The starting design was a 118-residue nanobody modelled against a type II toxin-antitoxin system PemK/MazF family toxin from Actinomycetota.

Target: MPHRAEIWWAEVPGDKVRPVLVLTRERFIVRLHSVLVAPVTSRVRGIPTEVELTEQDGLPRACAANLDNLFTLRRERLRERIALLPAVRMDEVCRAYRFAAGC

Starting nanobody: QVQLVESGGGLVQAGGSLRLSCVVSGSIGSEYRLGWYRQAPGKQRELVAAINSGGKIYYVDSVKGRFTISKDNAKKTVYLQMNSLKPEDTADYFCNLMLSFDYRDTVWGQGTQVTVSS

The two are predicted to dock like this:
């Protein structure tokens, strides 16, 4: 069962199994067939809609969550949990999302 | 083919110490992460400590100052020194090797049980 702020390896249609960050509000995850996710990639561009993540977040190397490229996945496509981000990091994620959405 | 073999688990009194070992067989290249996960009954498996090929280290907050991860490249072994053990540290401990992050390429050991009695 996935939870908000978790990073999972997920089956993305048309792509390889890749890491994603779960964004769906915690209370709704069990009720929804799909979850909102941001891709996580080692190709860091350094732009305001990325949140840089590091080994201190439990990741194997420097990488970034990309809030410009949000998408939904069926919950069953989340295969293996990698890490859980702390609340302070999720504040940064929310700020990057607000920038990406023009809020 | 890469294999991981853990050892060093057992029963220990609260406040005591254990040292877990994980021997890596096979070729692992120049970029990787070795880590220790644990799973208590009825709980999800959680990352406890990790060290990557560049020497960067992670600890979950609940073990900082008590657990130390290290590696010996000549012996292809990763260690977890566990001091000041608490009953809440009781779990199966699993060695994990991550060979890639941008797609899933990982190896798991079979686990070693740690039981901390009060």
């Amino acid at each position: 069962m996935p939870h908000r702020a978790e990073i999972w390896w997920a089956e993305v249609p048309g792509d390889k199994v890749r890491p994603v960050l779960v964004l769906t509000r915690e209370r709704f995850i069990v009720r929804l067939h799909s979850v909102l996710v941001a891709p996580v990639t080692s190709r860091v561009r350094g732009i305001p809609t990325e949140v840089e993540l590091t080994e201190q977040d439990g990741l194997p190397r420097a990488c970034a969550a990309n809030l410009d490229n949000l998408f939904t996945l069926r919950r069953e496509r989340l295969r293996e949990r990698i890490a859980l981000l702390p609340a302070v990091r999720m504040d940064e994620v929310c700020r990057a999302y607000r920038f990406a959405a023009g809020c | 083919q890469v294999q991981l073999v853990e050892s060093g688990g057992g029963l220990v009194q609260a406040g005591g110490s254990l040292r877990l070992s994980c021997v890596v067989s096979g070729s692992i290249g120049s970029e990787y992460r070795l880590g220790w996960y644990r799973q208590a009954p009825g709980k999800q498996r959680e990352l406890v400590a990790a060290i990557n090929s560049g020497g960067k280290i992670y600890y979950v907050d609940s073990v900082k100052g008590r657990f130390t991860i290290s590696k010996d490249n000549a012996k292809k072994t990763v260690y977890l020194q566990m001091n000041s053990l608490k009953p809440e540290d009781t779990a199966d401990y699993f060695c994990n090797l991550m060979l890639s992050f941008d797609y899933r390429d990982t190896v798991w050991g079979q686990g070693t049980q740690v039981t901390v009695s009060s």

Numbering is sequential along each chain, with no antibody scheme. Every structure and outcome here was computed, and nothing was measured in an assay.

The nanobody's CDR1 and CDR2 lay along the target's E55 to R61 stretch. CDR3 covered a largely hydrophobic patch including target W9, P19, V40 and P60, while framework residues reached target E80 and R81. This design was the first incumbent, the best so far, on which replacements were made.

## Variant 1: Y58L

Against the incumbent, Y58L sharply lowered predicted affinity. The CDR2 tyrosine had lain against target Q56, D57 and G58, and with leucine the model found no reliable placement. A branched side chain may cover this polar stretch less well than a flat ring.

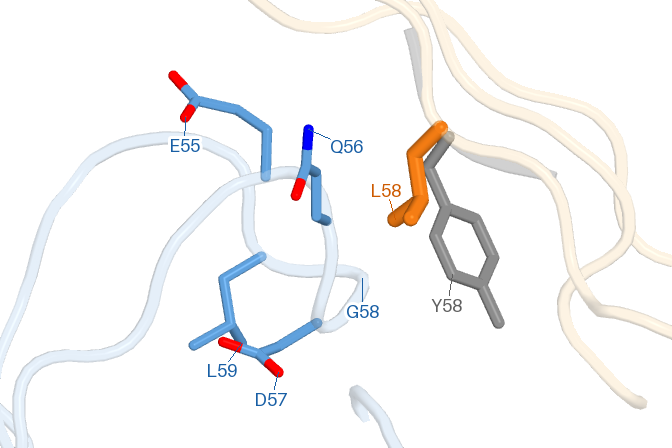
Y58L near target Q56, D57 and G58, with the old side chain gray, the new one orange and target residues blue. Each close-up shows one of several predicted models, with close polar atoms joined by dashes; the text follows the consensus of the predictions, so the two can differ.

## Variant 2: K56R+F101L

For K56R+F101L, the predicted verdict was a large loss. Binder K56 had rested on target E55, and F101 in CDR3 on target P19, V40, L59, P60, C63 and I82. Both replacements were conservative, yet docking became uncertain, and neither could be blamed individually.

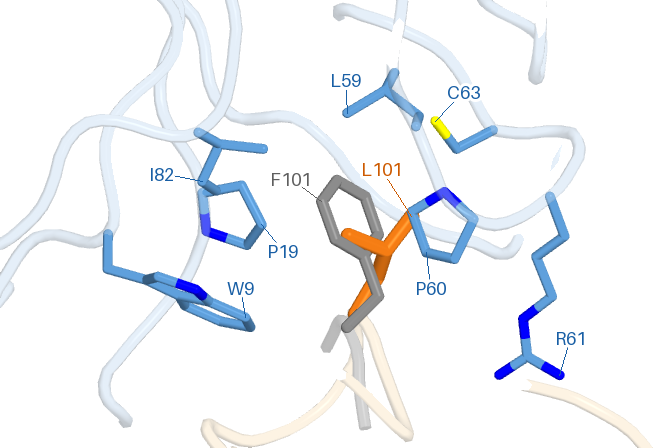
F101L among target P19, L59, P60, C63 and I82.

## Variant 3: F101N

F101N strongly disfavored modelled binding, leaving no dependable pose. Asparagine put a small polar amide where phenylalanine had covered the hydrophobic patch. Burying an amide without hydrogen-bond partners is costly, which plausibly explains the result.

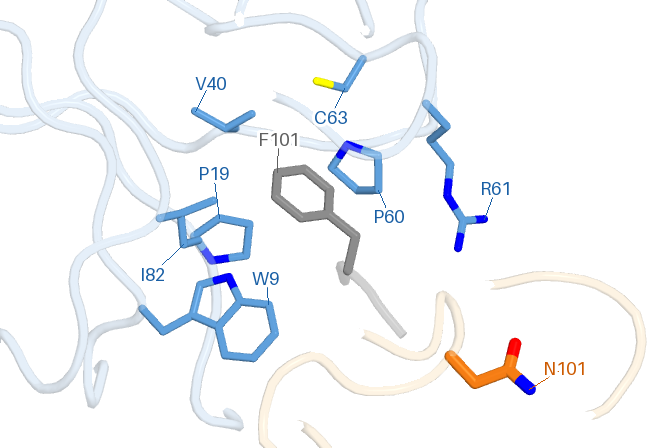
F101N beside target P19, V40, P60 and C63.

## Variant 4: R104W

The computed call on R104W was much worse. The CDR3 arginine had both leaned on target W9 and formed a salt bridge with E80. Tryptophan offers packing surface but no charge, and losing that pairing may be why the complex could not be placed confidently.

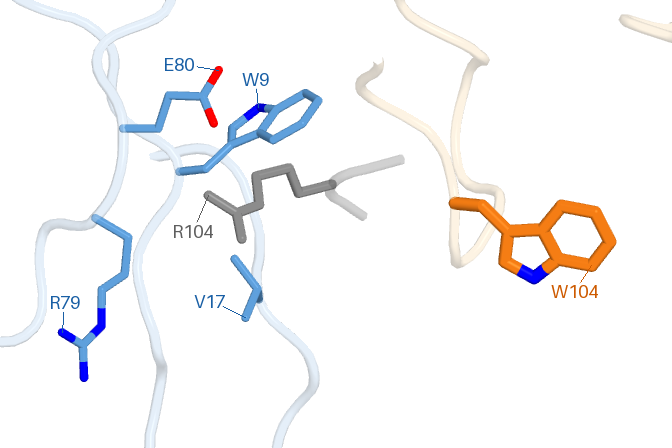
R104W near target W9 and E80.

## Variant 5: R33G+N52S

R33G+N52S dropped predicted affinity far below the incumbent's. Binder R33 had hydrogen-bonded to the target's G58 backbone and rested on P60, while N52 bonded to E55 and the P60 backbone. Shortening both probably loosened the hold on this stretch, though no trustworthy structure emerged to confirm it.

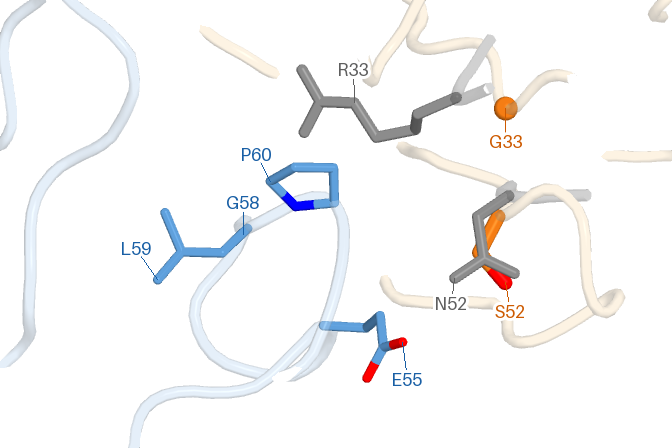
R33G+N52S along target E55, G58, L59 and P60.

## Variant 6: Y103P

Y103P was judged a heavy loss in predicted binding, with no clear docking. The tyrosine had only grazed target W9 and V17, so contacts explained little. Proline restricts the backbone and removes its NH, and may have distorted CDR3.

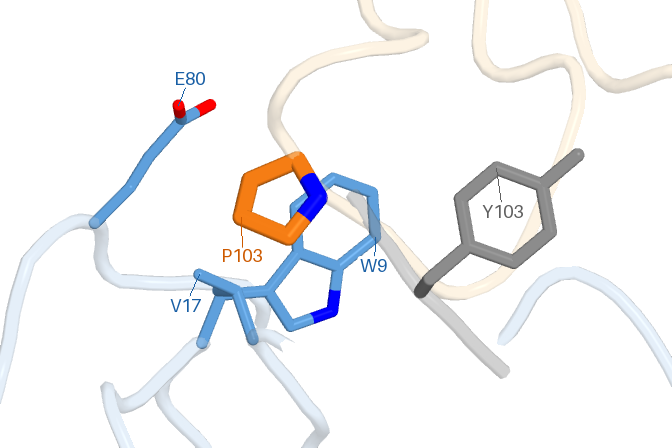
Y103P near target W9, V17 and E80.

## Variant 7: Y58F

Within CDR2, Y58F was predicted to disfavor binding strongly, and the pose became unreliable. Phenylalanine kept the ring that had lain on target Q56 to G58, so a ring alone was insufficient. Together with Y58L, this suggested that a polar group mattered, although the hydroxyl had no identified hydrogen bond to the target.

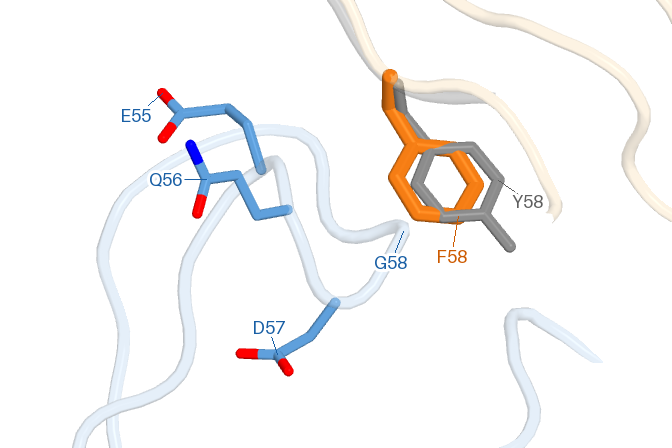
Y58F beside target Q56, D57 and G58.

## Variant 8: D102G

D102G came out much worse in the prediction. The aspartate had hydrogen-bonded to both the side chain and backbone of target S42. Glycine removes the carboxylate and loosens the loop, and either could account for the uncertain placement.

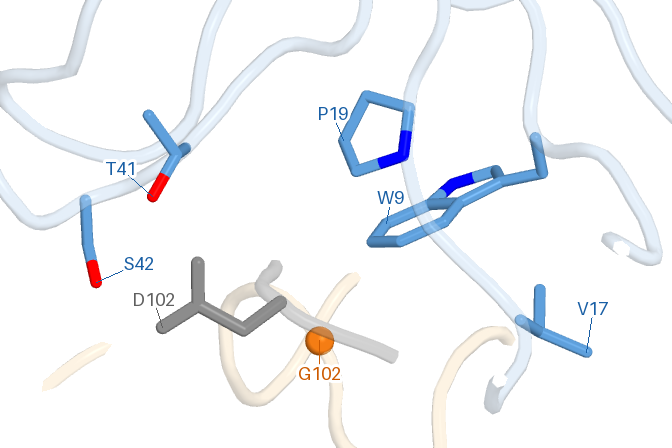
D102G near target T41 and S42.

## Variant 9: D102Y+R104Y

Relative to the incumbent, D102Y+R104Y greatly reduced expected affinity and gave no credible complex. Bulky neutral rings replaced the charged groups that had engaged target S42 and E80. Both positions had already been sensitive alone, so either might have sufficed.

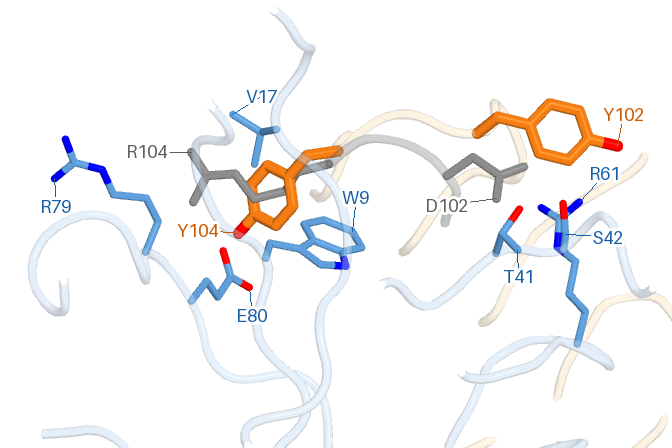
D102Y+R104Y near target W9, S42 and E80.

## Variant 10: R33I+Y58L

The modelled verdict on R33I+Y58L was a large loss, without a settled pose. Isoleucine's side chain could not reproduce the arginine's hydrogen bond to target G58. However, Y58L had been as damaging alone, so this revealed little about position 33.

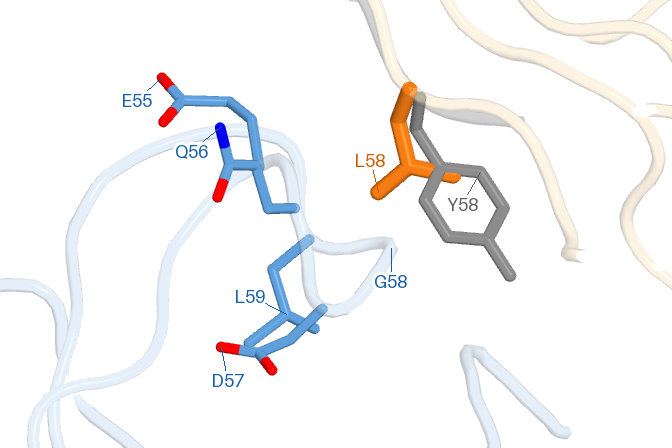
Y58L, one of the paired replacements, beside target Q56, D57 and G58.

## Variant 11: S100G

In CDR3, S100G weighed heavily against predicted binding. Serine had merely brushed target W9, so lost contacts did not explain the doubtful docking. Extra flexibility next to binder F101 was one possible cause.

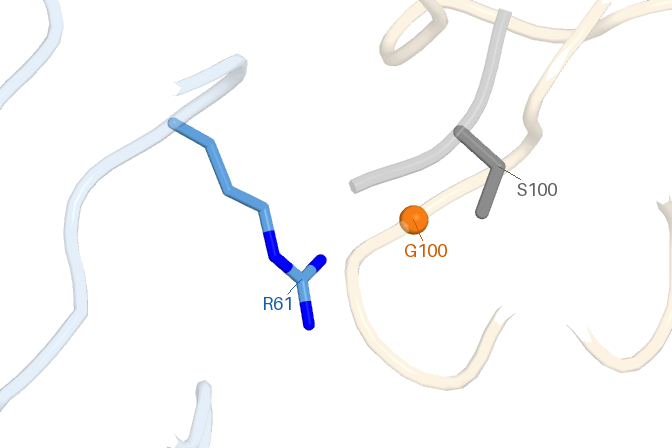
S100G with target R61.

## Variant 12: K56D+F101W

For K56D+F101W, the predicted call was far worse, with no convincing placement. Aspartate brought negative charge to where lysine had touched target E55, and tryptophan added bulk at the hydrophobic patch. Repulsion and crowding were both plausible, but could not be separated.

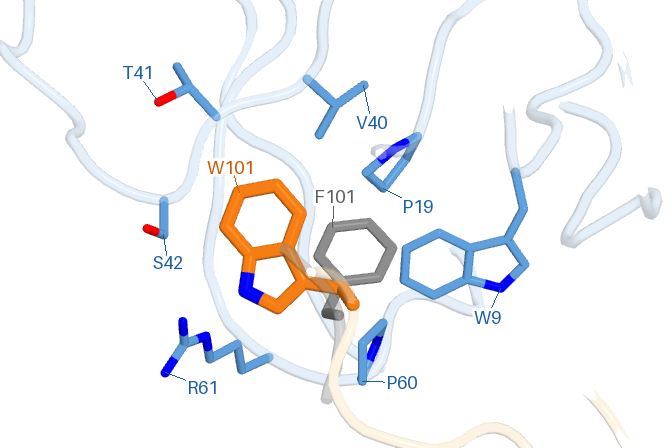
F101W near target W9, P19, V40 and P60.

## Variant 13: E31S

E31S raised predicted affinity above the incumbent's and was carried forward. The CDR1 glutamate had formed a salt bridge with target R61. Serine instead sat against that arginine, with a backbone hydrogen bond between the residues.

The pose also shifted. Binder R33, Y37 and N52 gained hydrogen bonds to the backbones of target I82, R81 and E55, respectively. The bonds from binder Q44 to target R81 and from N52 to the E55 side chain disappeared, as did L47's packing on target G58. The shorter residue apparently allowed a seating worth more than the salt bridge.

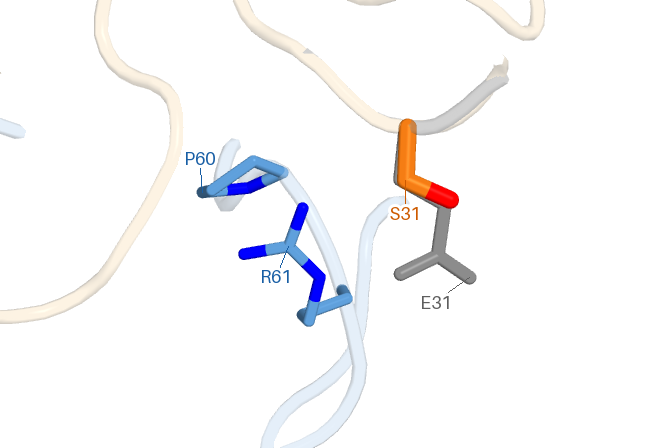
E31S beside target P60 and R61.

## Variant 14: T106I

T106I was assessed as a loss in predicted binding. In the shifted pose, threonine had only skimmed target W9. Isoleucine packed against it, but binder F101 lost contact with target S42. The added bulk may have nudged CDR3 out of its preferred position.

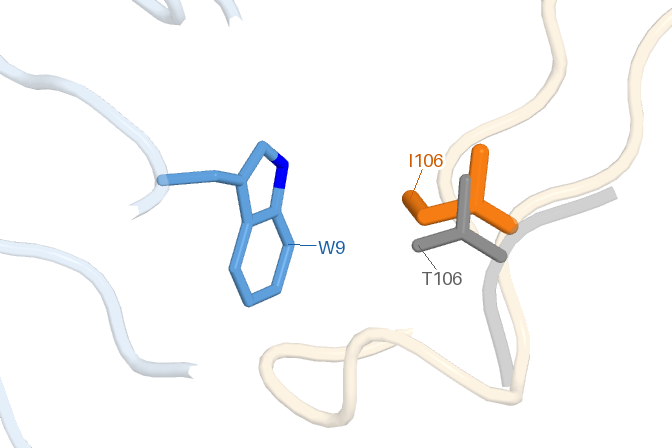
T106I beside target W9.

## Variant 15: T106G

At the same position, T106G favored modelled binding and produced the new incumbent. Glycine made no lasting target contact, but binder D102 gained a salt bridge with target K16. Taken with T106I, this suggested that room for CDR3 to settle mattered more here than touching W9.

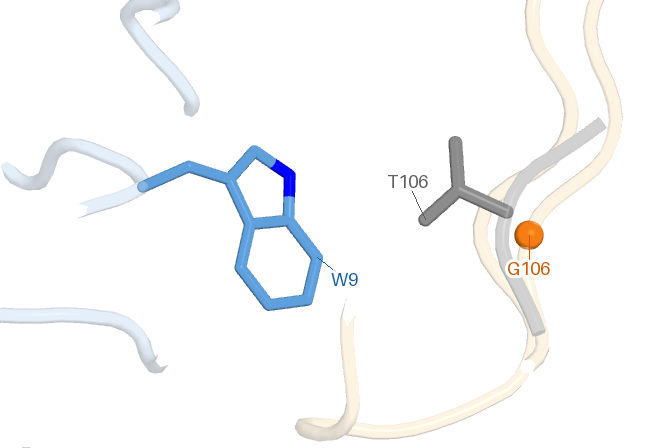
T106G beside target W9.

## Variant 16: R33L+G54V

R33L+G54V was called much worse by the prediction, and its docking was unresolved. Binder R33 had by then been packing on target P60 and I82 and hydrogen-bonding to the I82 backbone, while G54 had no consistent contact. Leucine's side chain cannot donate that bond, making it the likelier culprit, though it was not tested alone.

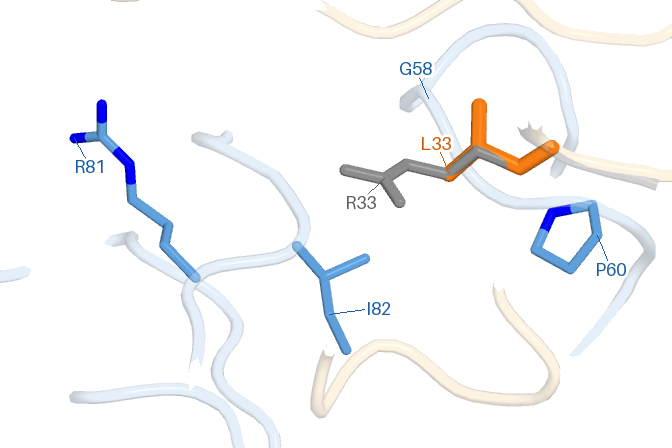
R33L near target P60, R81 and I82.

## Variant 17: Y58Q

Y58Q left predicted affinity about level with the incumbent's and was not kept. The tyrosine now rested on target L84. Glutamine instead hydrogen-bonded to the D57 and L84 backbones and touched A83, while binder D102 lost its salt bridge with target K16, perhaps cancelling the benefit. This fitted a preference for polarity at 58, although leucine and phenylalanine had been tried in the earlier pose.

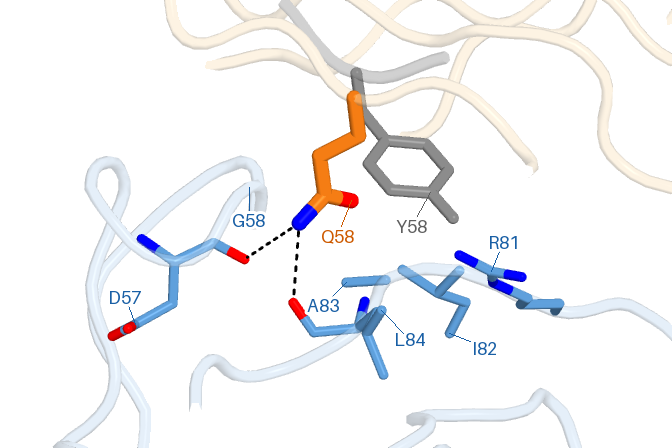
Y58Q among target D57, A83 and L84.

## Variant 18: L99P

The computed verdict for L99P was a steep loss, with no secure pose. Leucine had made only glancing contact with target R61. As at position 103, proline probably imposed a backbone shape that suited CDR3 poorly.

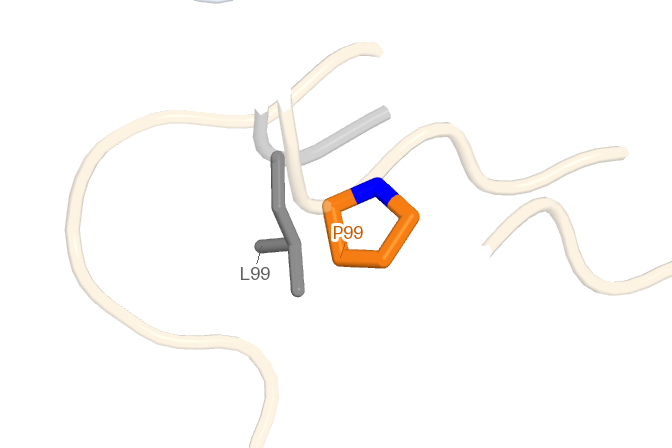
L99P, with no target residue close enough to be drawn.

## Variant 19: G54V+F101L

Within the binding loops, G54V+F101L favored predicted binding and was kept. Valine packed on target E55, where glycine had made no stable contact. Leucine retained phenylalanine's contacts with target P19, S42 and C63, gave up L59, P60 and R61, and added V40 and T41.

Neither replacement could take sole credit. Each had appeared in a much poorer pair, so the accompanying replacement or the background evidently mattered.

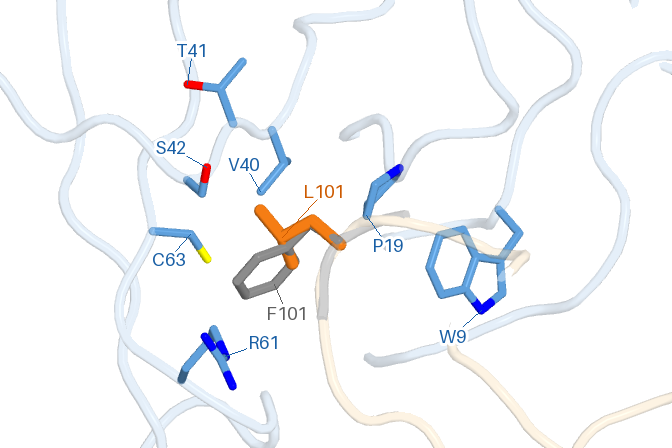
F101L among target P19, V40, T41, S42 and C63.

## The resulting design

The best design overall carried E31S+G54V+F101L+T106G. Its predicted binding was far better than the start's, and its interface was modelled with confidence.

Final nanobody: QVQLVESGGGLVQAGGSLRLSCVVSGSIGSSYRLGWYRQAPGKQRELVAAINSVGKIYYVDSVKGRFTISKDNAKKTVYLQMNSLKPEDTADYFCNLMLSLDYRDGVWGQGTQVTVSS

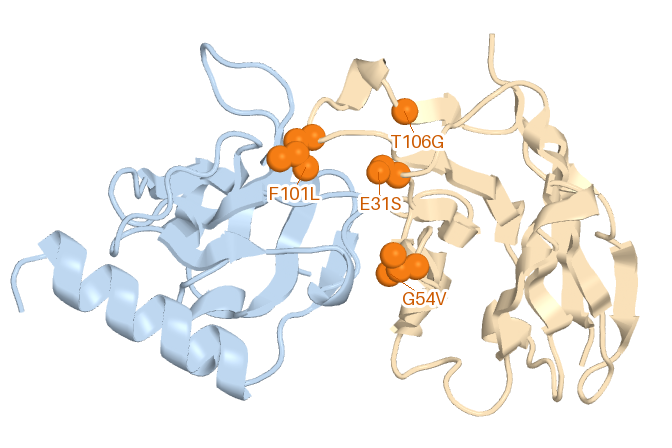
The whole final complex, with the target pale blue, the binder pale orange and side chains differing from the start as orange spheres.

## What this target wants

The predictions favored a hydrophobic residue at binder 101, leucine in the final context, against target P19, V40 and C63, with M98 covering W9, P60 and I82. Around this core they favored hydrogen-bond donors facing the target backbone: binder R33 to I82, N52 to E55 and L59, Y37 to R81, and Q44 to L78 and R79. Target E80 was held by a salt bridge from framework R45 and by binder Y37, Y103 and W108.

Small residues were preferred at binder 31 and 106, valine fitted at 54 alongside L101, and 58 accepted tyrosine or glutamine. The predictions argued against proline at 99 or 103, glycine at 100 or 102, asparagine at 101 and added bulk at 106. Every variant replacing R33, D102 or R104 fared badly, although R33 was never changed alone and the other two were probed only in the starting pose.